# Antibody Fv substitutions against a Chelativorans DUF982 protein

The target is a DUF982 domain-containing protein from an unclassified Chelativorans.

Target sequence: MNEEQSVQSCFETPVRVAARPGKVREIASPQQAFDFLRTCPVQEGPIYESALEACFTATYDDTAVEDAWRGLKAFAKAHGFLA

Starting Fv, with heavy chain (HC) and light chain (LC) each numbered sequentially: VH: EVQLQQSGPELVKPGASVKMSCKASGYFFFLSAMHWVKQKPGQGLEWIGYISRMLGKDKYNEKFKGKATLTSDKSSSTAYMELSSLTSEDSAVYYCARGSTMAYWGQGTLVTVSA VL: DIVMTQSPATLSVTPGDRVSLSCRASQSVDEYVHWYRQKSHESPRLLIKYADSLVSGIPSRFSGSGSGSDFTLSINSVEPEDVGVYYCQNQAQDPRTFGSGTKLEIK

This is the structural model for those sequences.
């Protein structure tokens, strides 16, 4: 088995985020999204909660990957983090 | 495939309490938020609240605080809702639904409150 | 609470018609609107998530559009199995709220 294929599926289109001035990150997977959300300056509210849950779910359930991608984008947009 | 199996119908008297269950397939599925929704006969859908072990919290629609109590048991992958001080207004089908988009629904538990 | 207003309340159509169901939020919800269909004696079924994303397994005749406060679910050629009550739901703020529904029926 390919070791890279044993990890979670990646997003078709990475999400570019900048939670800190001048520090753009490219989030390409549910795991990266989960890590971003857990260290983000904003960690509250229903949009955050839904995004975090979707990203966590997508780390072990490929059917949730699109939900994770949309949740991350929507959270980043709502807080002005979308680059 | 995700499945939610709810407990059977309840016929209860006014003033009593009832506790219904929603058993989830798969351990990680249970860790996602479990939402509960009320539907009175011939009427629309009303969100009751959720319980989430991943978030370590529950939330209630203000209309259901004091009426509904949400709990869960990880060893059995089962979420529960208890309704207290039942009246005829509580007669409804109660659904559990999983996930941020509420993509997976149980079959519903019919509660009938009758003197 | 965000109020989700659906119109029309009832829509009677002939198979093959193109129909549009409206959902308006009382304040901006961006794209955090989901659409469900409930057939008689069944649980709701998710059709469209995040305003415009068709759920896997749902026929392509269904589509969704809108953002902000005005949303539309469209069926480009209604089939008899499409009868039921259609609900939109707000995910943008708790409490989650559903519209009152649009009943789709065949003439």
């Amino acid at each position: 088995m390919n070791e890279e294929q044993s990890v979670q599926s990646c997003f078709e289109t990475p999400v570019r985020v900048a939670a800190r001035p001048g520090k753009v990150r490219e989030i390409a997977s549910p795991q990266q999204a989960f890590d971003f959300l857990r260290t983000c300056p904003v960690q509250e509210g229903p949009i955050y909660e839904s995004a975090l849950e979707a990203c966590f779910t997508a780390t072990y359930d490929d059917t949730a990957v699109e939900d994770a991608w949309r949740g991350l984008k929507a959270f980043a947009k709502a807080h002005g983090f979308l680059a | 495939e995700v499945q939610l199996q709810q407990s059977g119908p309840e016929l209860v008297k006014p003033g009593a309490s009832v506790k219904m269950s929603c058993k989830a397939s798969g351990y990680f599925f249970f860790l996602s938020a479990m939402h509960w929704v009320k539907q009175k006969p011939g009427q629309g859908l009303e969100w009751i609240g959720y319980i989430s072990r991943m978030l370590g919290k529950d939330k209630y629609n203000e209309k259901f605080k004091g009426k509904a109590t949400l709990t869960s048991d990880k060893s059995s992958s089962t979420a529960y809702m208890e309704l207290s001080s039942l009246t005829s207004e509580d007669s409804a089908v109660y659904y559990c639904a999983r996930g941020s988009t509420m993509a997976y629904w149980g079959q519903g538990t019919l509660v009938t409150v009758s003197a | 609470d965000i109020v989700m207003t659906q119109s029309p309340a009832t829509l009677s159509v002939t198979p093959g018609d193109r129909v549009s169901l409206s959902c308006r939020a009382s304040q901006s919800v961006d794209e955090y609107v989901h659409w469900y269909r409930q057939k008689s004696h069944e649980s709701p079924r998710l059709l469209i998530k995040y305003a415009d994303s068709l759920v896997s397994g749902i026929p392509s005749r269904f589509s969704g559009s809108g953002s902000g406060s005005d949303f539309t679910l469209s069926i480009n050629s209604v089939e008899p199995e499409d009868v039921g009550v259609y609900y939109c739901q707000n995910q943008a703020q708790d409490p989650r709220t559903f519209g009152s529904g649009t009943k789709l029926e065949i003439k």

All structures and binding effects described here are computational predictions, not measurements.

## HC Lys59 to His

HC Lys59, in CDR-H2, forms a salt bridge with target Glu49. With His in its place, predicted affinity is neither raised nor lowered, and the starting design remains the current lead.

His59 makes no stable contact with the target. The bridge seems dispensable, perhaps because HC Lys57 and HC Tyr50 also engage Glu49.

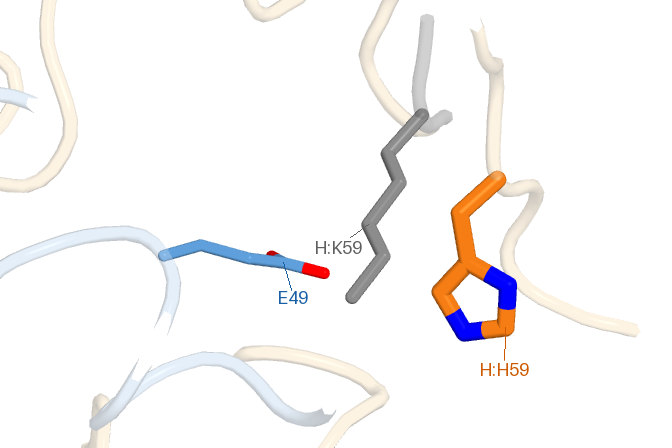
HC Lys59 to His beside target Glu49, with the old side chain in gray, the new one in orange and the target in blue. Throughout, dashed lines are the polar contacts of just the one model drawn; only those that persist from model to model count as bonds in the text.

## HC Leu31 to Ala

HC Leu31, in CDR-H1, rests against target Phe56. The Ala variant is predicted to bind better and becomes the current lead.

Ala31 keeps the Phe56 contact and, in this model, also meets target Tyr60. Elsewhere, HC Lys57 settles against target Glu49 and HC Ser100 gains a hydrogen bond to target Glu53. A methyl group may fit this aromatic patch more easily than a branched side chain, letting the neighboring loops seat better.

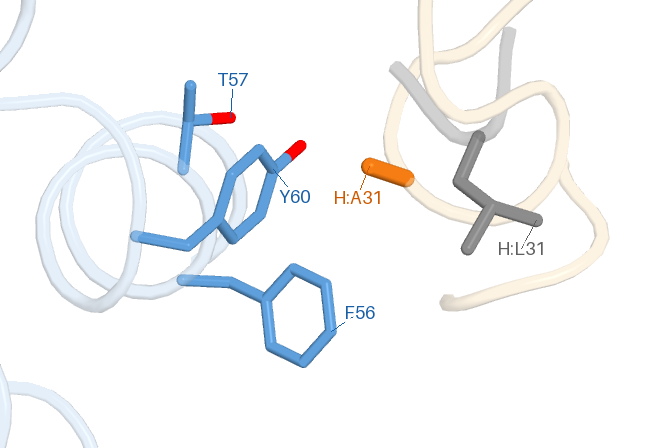
HC Leu31 to Ala, with target Phe56, Thr57 and Tyr60.

## HC Ser32 to Tyr

HC Ser32, the next residue in CDR-H1, only grazes target Glu53 and Thr57. Replacing it with Tyr strengthens the modelled association, and the substitution joins HC Ala31 in the current lead.

Tyr32 packs against both residues. Its ring probably fills space that Ser leaves open, covering the aliphatic part of Glu53 and the side chain of Thr57.

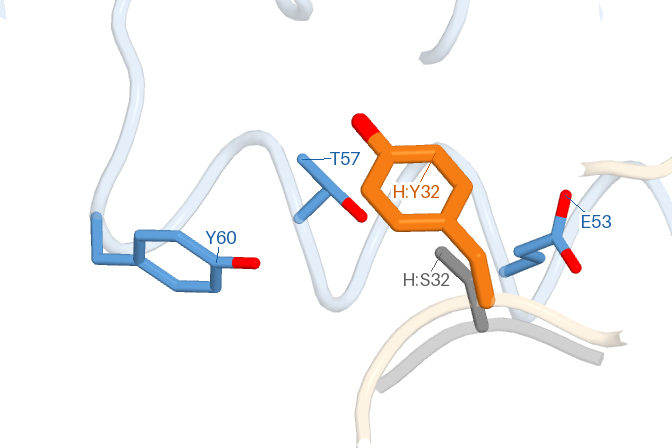
HC Ser32 to Tyr, with target Glu53, Thr57 and Tyr60.

## HC Ala31 to Trp and LC Ser53 to Gln

In the current lead, HC Ala31 contacts target Phe56, and LC Ser53 in CDR-L2 hydrogen-bonds to target Arg70. The variant with Trp and Gln at these positions is predicted to bind less tightly, so neither is kept.

Trp31 spreads across target Phe56, Thr57, Tyr60 and Asp61, while Gln53 keeps the hydrogen bond and adds packing against Arg70. However, HC Phe28 loses its hold on Phe56 and Tyr60. The indole may gain its contacts by displacing a well-placed neighbor, although the effects of the two substitutions cannot be separated.

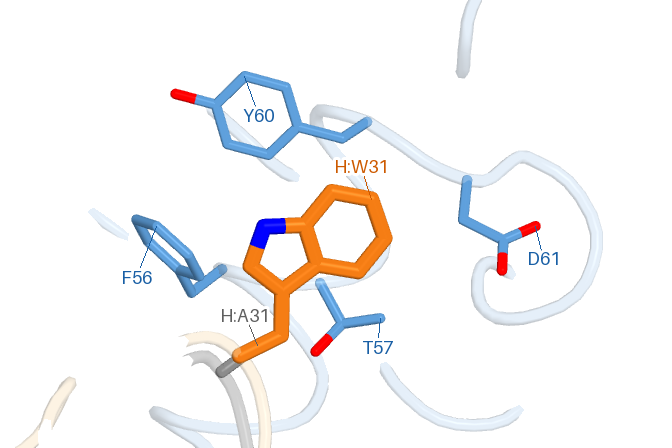
HC Ala31 to Trp, with target Phe56, Thr57, Tyr60 and Asp61.

## LC Ser53 to Ala

Changing LC Ser53 to Ala removes the hydroxyl that bonds to target Arg70. Predicted binding stays level, and the current lead keeps Ser.

Ala53 only brushes Arg70. The hydrogen bond appears to add little, possibly because LC Asp52 is placed to pair with the same arginine.

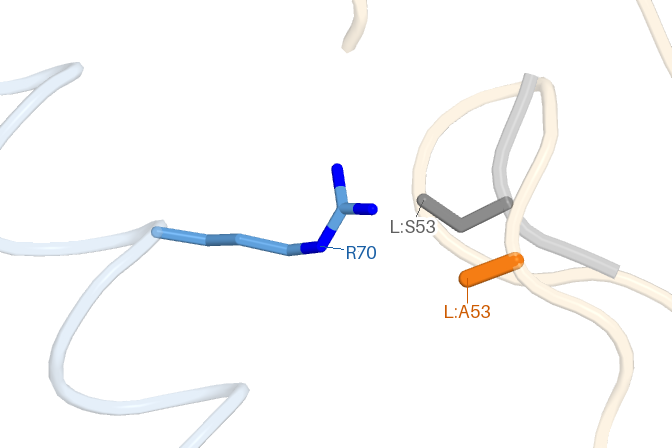
LC Ser53 to Ala, with target Arg70.

## HC Ser100 to Ala

HC Ser100, in CDR-H3, lies against target Ser50 and hydrogen-bonds to it and to target Glu53, which its backbone also engages. The Ala variant is expected to bind about as well as the current lead and is not carried forward.

Ala100 retains the packing and the backbone bond but loses the hydroxyl bonds. LC Gln91 also loses its bond to Ser50, while LC Arg96 gains contact with target Pro46 and a salt bridge to target Glu49. Either the hydroxyl matters little or these shifts offset its loss.

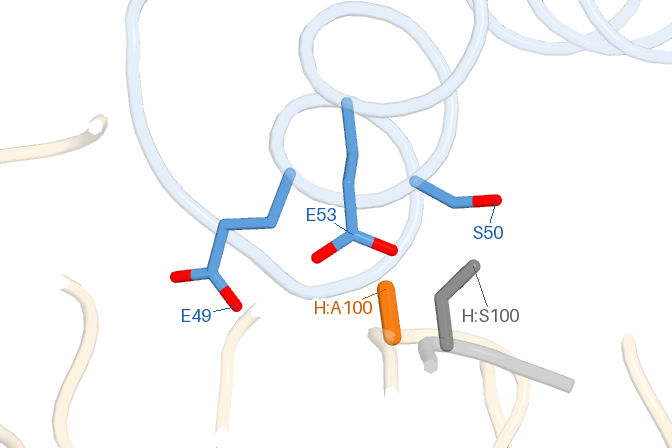
HC Ser100 to Ala, with target Glu49, Ser50 and Glu53.

## HC Tyr32 to Phe and HC Tyr50 to Met

HC Tyr32 covers target Glu53 and Thr57, and HC Tyr50 in CDR-H2 both packs against and hydrogen-bonds to target Glu49. With Phe and Met in their places, computed affinity is essentially unchanged. Both tyrosines stay.

Phe32 reproduces the packing of Tyr, which suggests that the ring matters more than the hydroxyl. Met50 scarcely reaches Glu49, and HC Lys57 no longer packs against that residue, yet the pair shows no net cost.

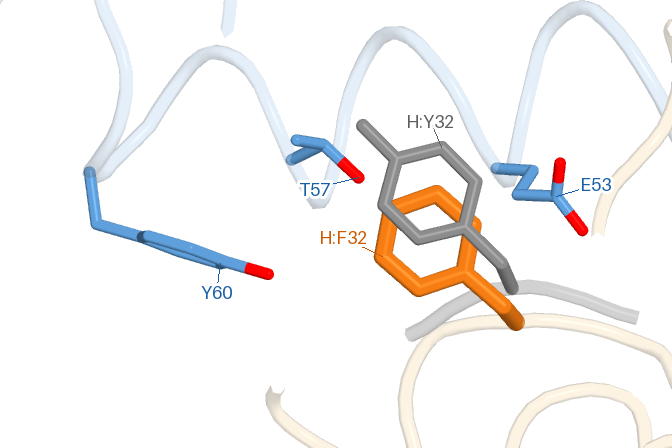
HC Tyr32 to Phe, with target Glu53, Thr57 and Tyr60.

## HC Leu55 to Gly and HC Ser100 to Thr

HC Leu55, in CDR-H2, leans on target Glu49 and Leu52, while HC Ser100 bonds to target Ser50 and Glu53. The variant carrying Gly55 and Thr100 is predicted to bind worse than the current lead and is dropped.

Gly55 has no lasting target contact. Thr100 keeps the bonds to Glu53 and the packing against Ser50, but not the Ser50 hydrogen bond. Neighbors shift too: HC Met54 trades target Glu53 for Phe34, and HC Tyr32 exchanges its packing against target Thr57 for hydrogen bonds to Thr57 and Tyr60. Lost leucine packing and a more flexible loop are plausible causes, but Thr100 may contribute.

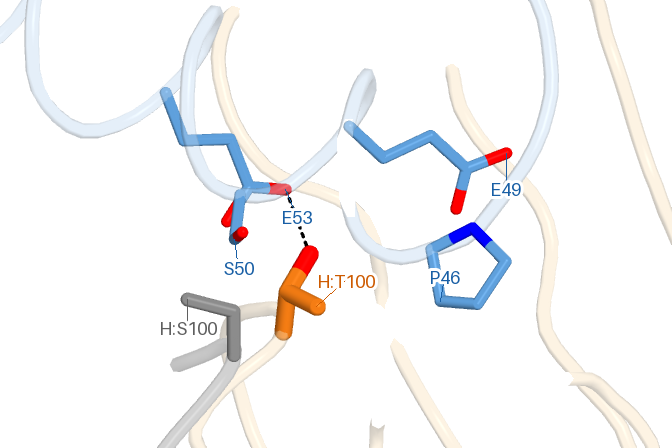
HC Ser100 to Thr, with target Pro46, Glu49, Ser50 and Glu53.

## HC Tyr32 to Asn

This substitution puts a small amide in place of the HC Tyr32 ring that covers target Glu53 and Thr57. It weakens the predicted association relative to the current lead, so Tyr is retained.

Asn32 still touches Glu53 but hydrogen-bonds to Thr57 instead of packing against it. That bond, which must compete with water, probably does not repay the loss of the ring's broad surface.

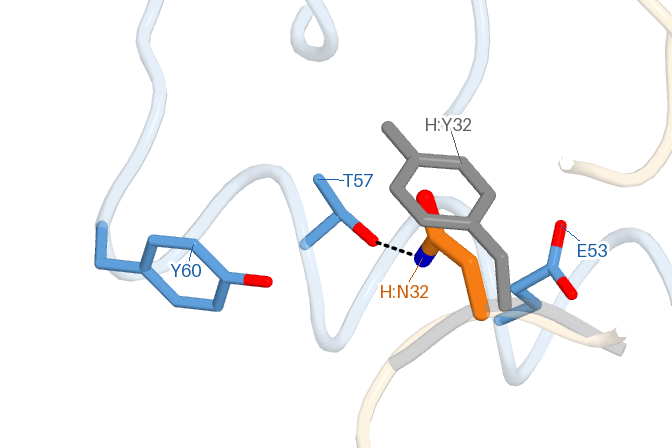
HC Tyr32 to Asn, with target Glu53, Thr57 and Tyr60.

## LC Ala92 to Ser

LC Ala92, in CDR-L3, makes glancing contact with target Pro46 and Ile47. With Ser there, the modelled complex is about as tight as that of the current lead, and Ala stays.

Ser92 is just as peripheral, and its hydroxyl finds no evident partner on these nonpolar residues.

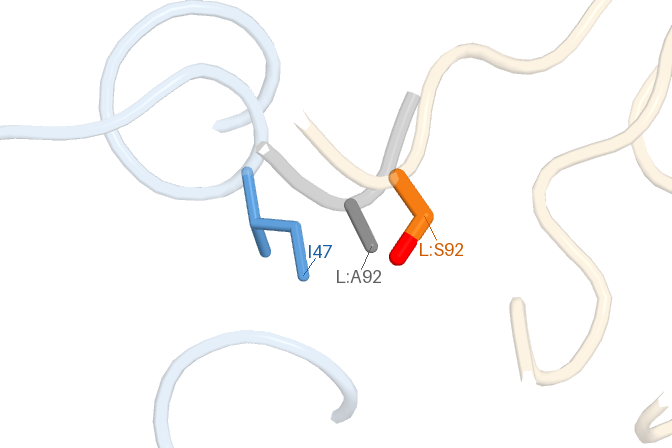
LC Ala92 to Ser, with target Ile47.

## LC Glu31 to Trp

LC Glu31, in CDR-L1, sits just within reach of target Ala74 and Lys77. Given Trp at this position, predicted binding holds level, and the current lead is unchanged.

Trp31 packs against Ala74, but LC Tyr32 loses its hydrogen bond to the Ala74 backbone, and LC Tyr50 loses its bond to target Ser50. The gain and the losses may cancel.

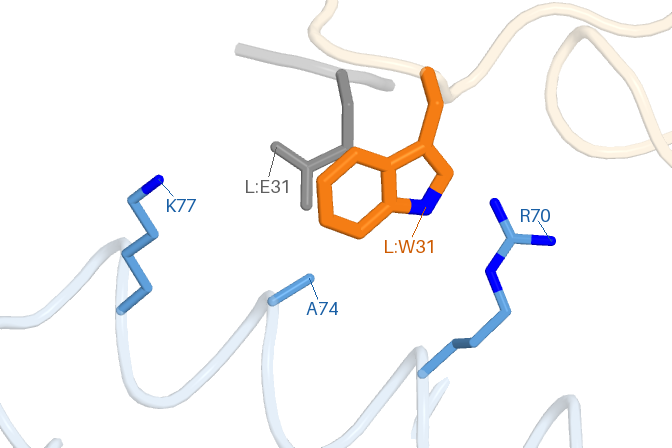
LC Glu31 to Trp, with target Arg70, Ala74 and Lys77.

## LC Tyr50 to Ile

LC Tyr50, in CDR-L2, hydrogen-bonds to target Ser50. The Ile variant is expected to bind about as well as the current lead and is not adopted.

Ile50 makes no consistent contact with the target. HC Lys57 lets go of target Glu49, and LC Ser53 loses its bond to target Arg70. Meanwhile, LC Arg96 bridges to Glu49 and meets target Pro46, and HC Tyr32 bonds to target Thr57. One cation seems able to stand in for another at Glu49.

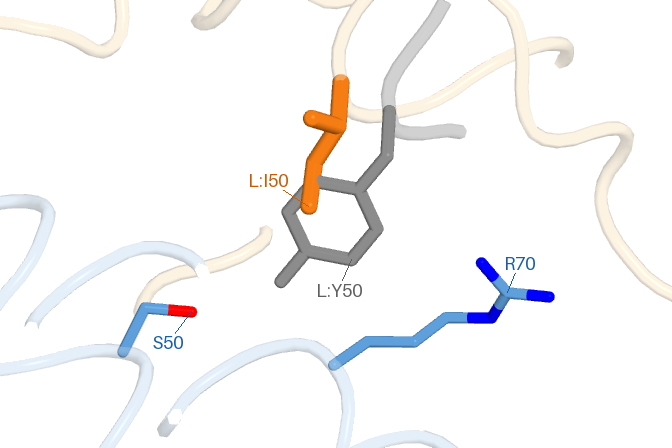
LC Tyr50 to Ile, with target Ser50 and Arg70.

## HC Tyr32 to Asp

Consider Asp in place of HC Tyr32, whose ring lies over target Glu53 and Thr57. Predicted affinity is lowered sharply relative to the current lead, and the variant is discarded.

Like Asn, Asp32 touches Glu53 and hydrogen-bonds to Thr57, but it also puts a negative charge beside the Glu53 carboxylate. Contacts made by HC Tyr50, LC Tyr32 and LC Asp94 are lost as well. Since Asn is similar in size and costs less, charge repulsion probably compounds the loss of the ring.

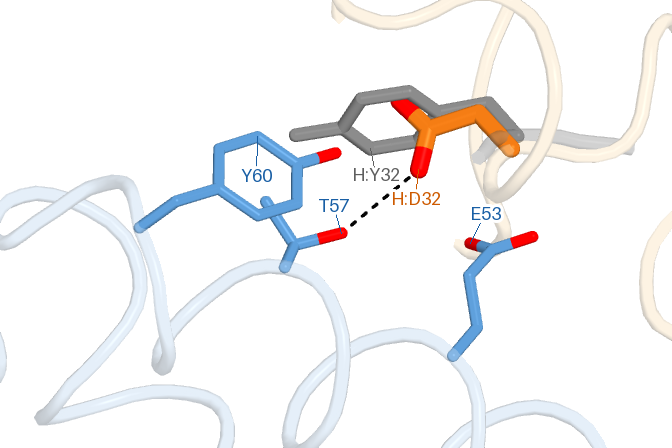
HC Tyr32 to Asp, with target Glu53, Thr57 and Tyr60.

## HC Lys59 to Leu and HC Gly99 to Arg

HC Lys59 pairs with target Glu49, and HC Gly99 in CDR-H3 lightly touches target Glu53. The variant with Leu59 and Arg99 is predicted to bind far worse than the current lead and is dropped.

Leu59 is out of regular contact, and HC Tyr50 and HC Lys57 stop packing against Glu49. Arg99 gains a hydrogen bond to target Thr63 and a salt bridge to target Asp67, so the contacts alone do not explain so large a loss. Because His is tolerated at HC 59, crowding or backbone strain from replacing Gly99 is a reasonable suspicion, but neither substitution is tested alone.

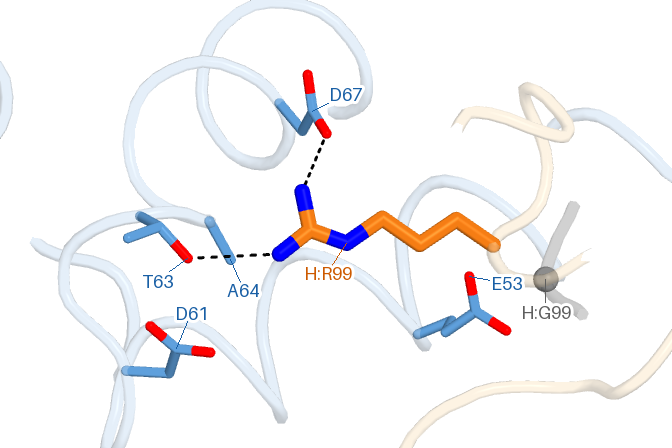
HC Gly99 to Arg, with target Glu53, Asp61, Thr63, Ala64 and Asp67.

## HC Thr101 to Ile and LC Tyr32 to His

HC Thr101, in CDR-H3, has no stable target contact. LC Tyr32, in CDR-L1, sits against target Ile47 and Ala74 and hydrogen-bonds to the Ala74 backbone. Changing them to Ile and His strengthens the predicted association, and both enter the current lead.

Ile101 just grazes target Ser50, and His32 keeps the packing without the backbone bond. The gains lie mainly elsewhere: LC Glu31 forms a salt bridge with target Lys77, LC Tyr50 makes a backbone hydrogen bond to target Arg70, and LC Arg96 meets target Pro46. Against that, LC Tyr50 and LC Gln91 lose their bonds to Ser50, and HC Lys57 loses its packing against target Glu49. The smaller ring may let the light chain settle differently, or Ile may reshape CDR-H3; the credit belongs to the pair.

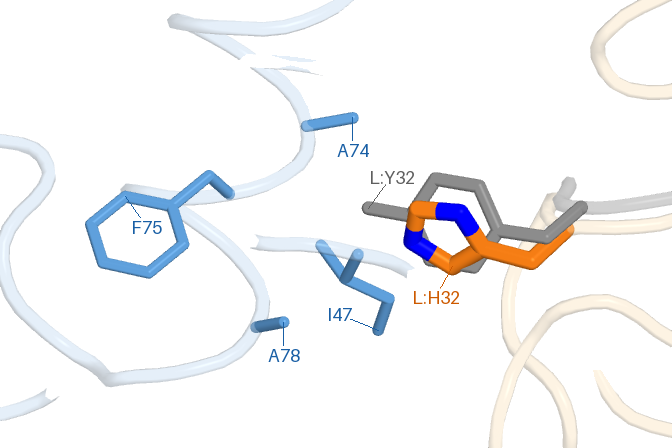
LC Tyr32 to His, with target Ile47, Ala74, Phe75 and Ala78.

## Final design

The best design combines HC Leu31 to Ala, HC Ser32 to Tyr, HC Thr101 to Ile and LC Tyr32 to His. It is predicted to bind far better than the starting Fv, and its interface is modelled with confidence.

Final sequence: VH: EVQLQQSGPELVKPGASVKMSCKASGYFFFAYAMHWVKQKPGQGLEWIGYISRMLGKDKYNEKFKGKATLTSDKSSSTAYMELSSLTSEDSAVYYCARGSIMAYWGQGTLVTVSA VL: DIVMTQSPATLSVTPGDRVSLSCRASQSVDEHVHWYRQKSHESPRLLIKYADSLVSGIPSRFSGSGSGSDFTLSINSVEPEDVGVYYCQNQAQDPRTFGSGTKLEIK

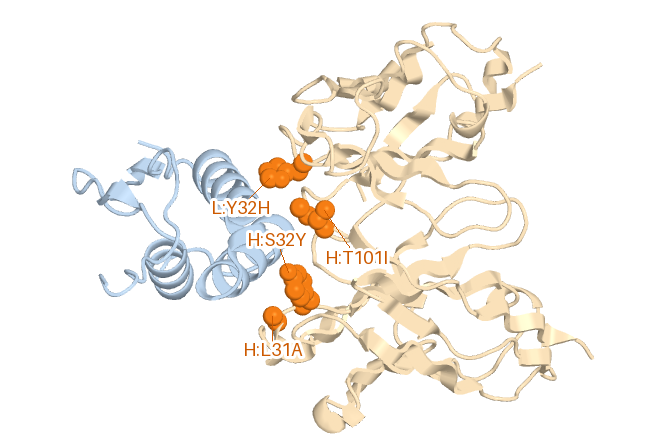
The final complex, with the target in pale blue, the binder in pale orange and the side chains that differ from the start as orange spheres.

## What the predictions favor

The heavy chain carries the interface along the target's helical face from Glu49 to Tyr60. The clearest preference is for an aromatic ring at HC 32, over target Glu53 and Thr57. Beside it, the predictions favor a small residue at HC 31, which appears to leave room for HC Phe28 on target Phe56 and Tyr60. HC Phe30, Met54 and Leu55 add hydrophobic packing, and the backbones of HC Ala33 and Ser100 hydrogen-bond to Glu53.

Complementary charges surround this core. HC Lys57 and LC Arg96 pair with target Glu49, LC Lys49 with target Asp67, LC Asp52 with target Arg70, and LC Glu31 with target Lys77. His at LC 32, against target Ile47 and Ala74, is favored together with Ile at HC 101. The polar side-chain contacts at HC 59, HC 100, LC 50 and LC 53 can each be given up with little predicted effect.

The predictions argue against small polar residues at HC 32, above all an acidic one. On the weaker evidence of paired substitutions, they also favor avoiding bulk at HC 31 and HC 99 and keeping the hydrophobic side chain at HC 55.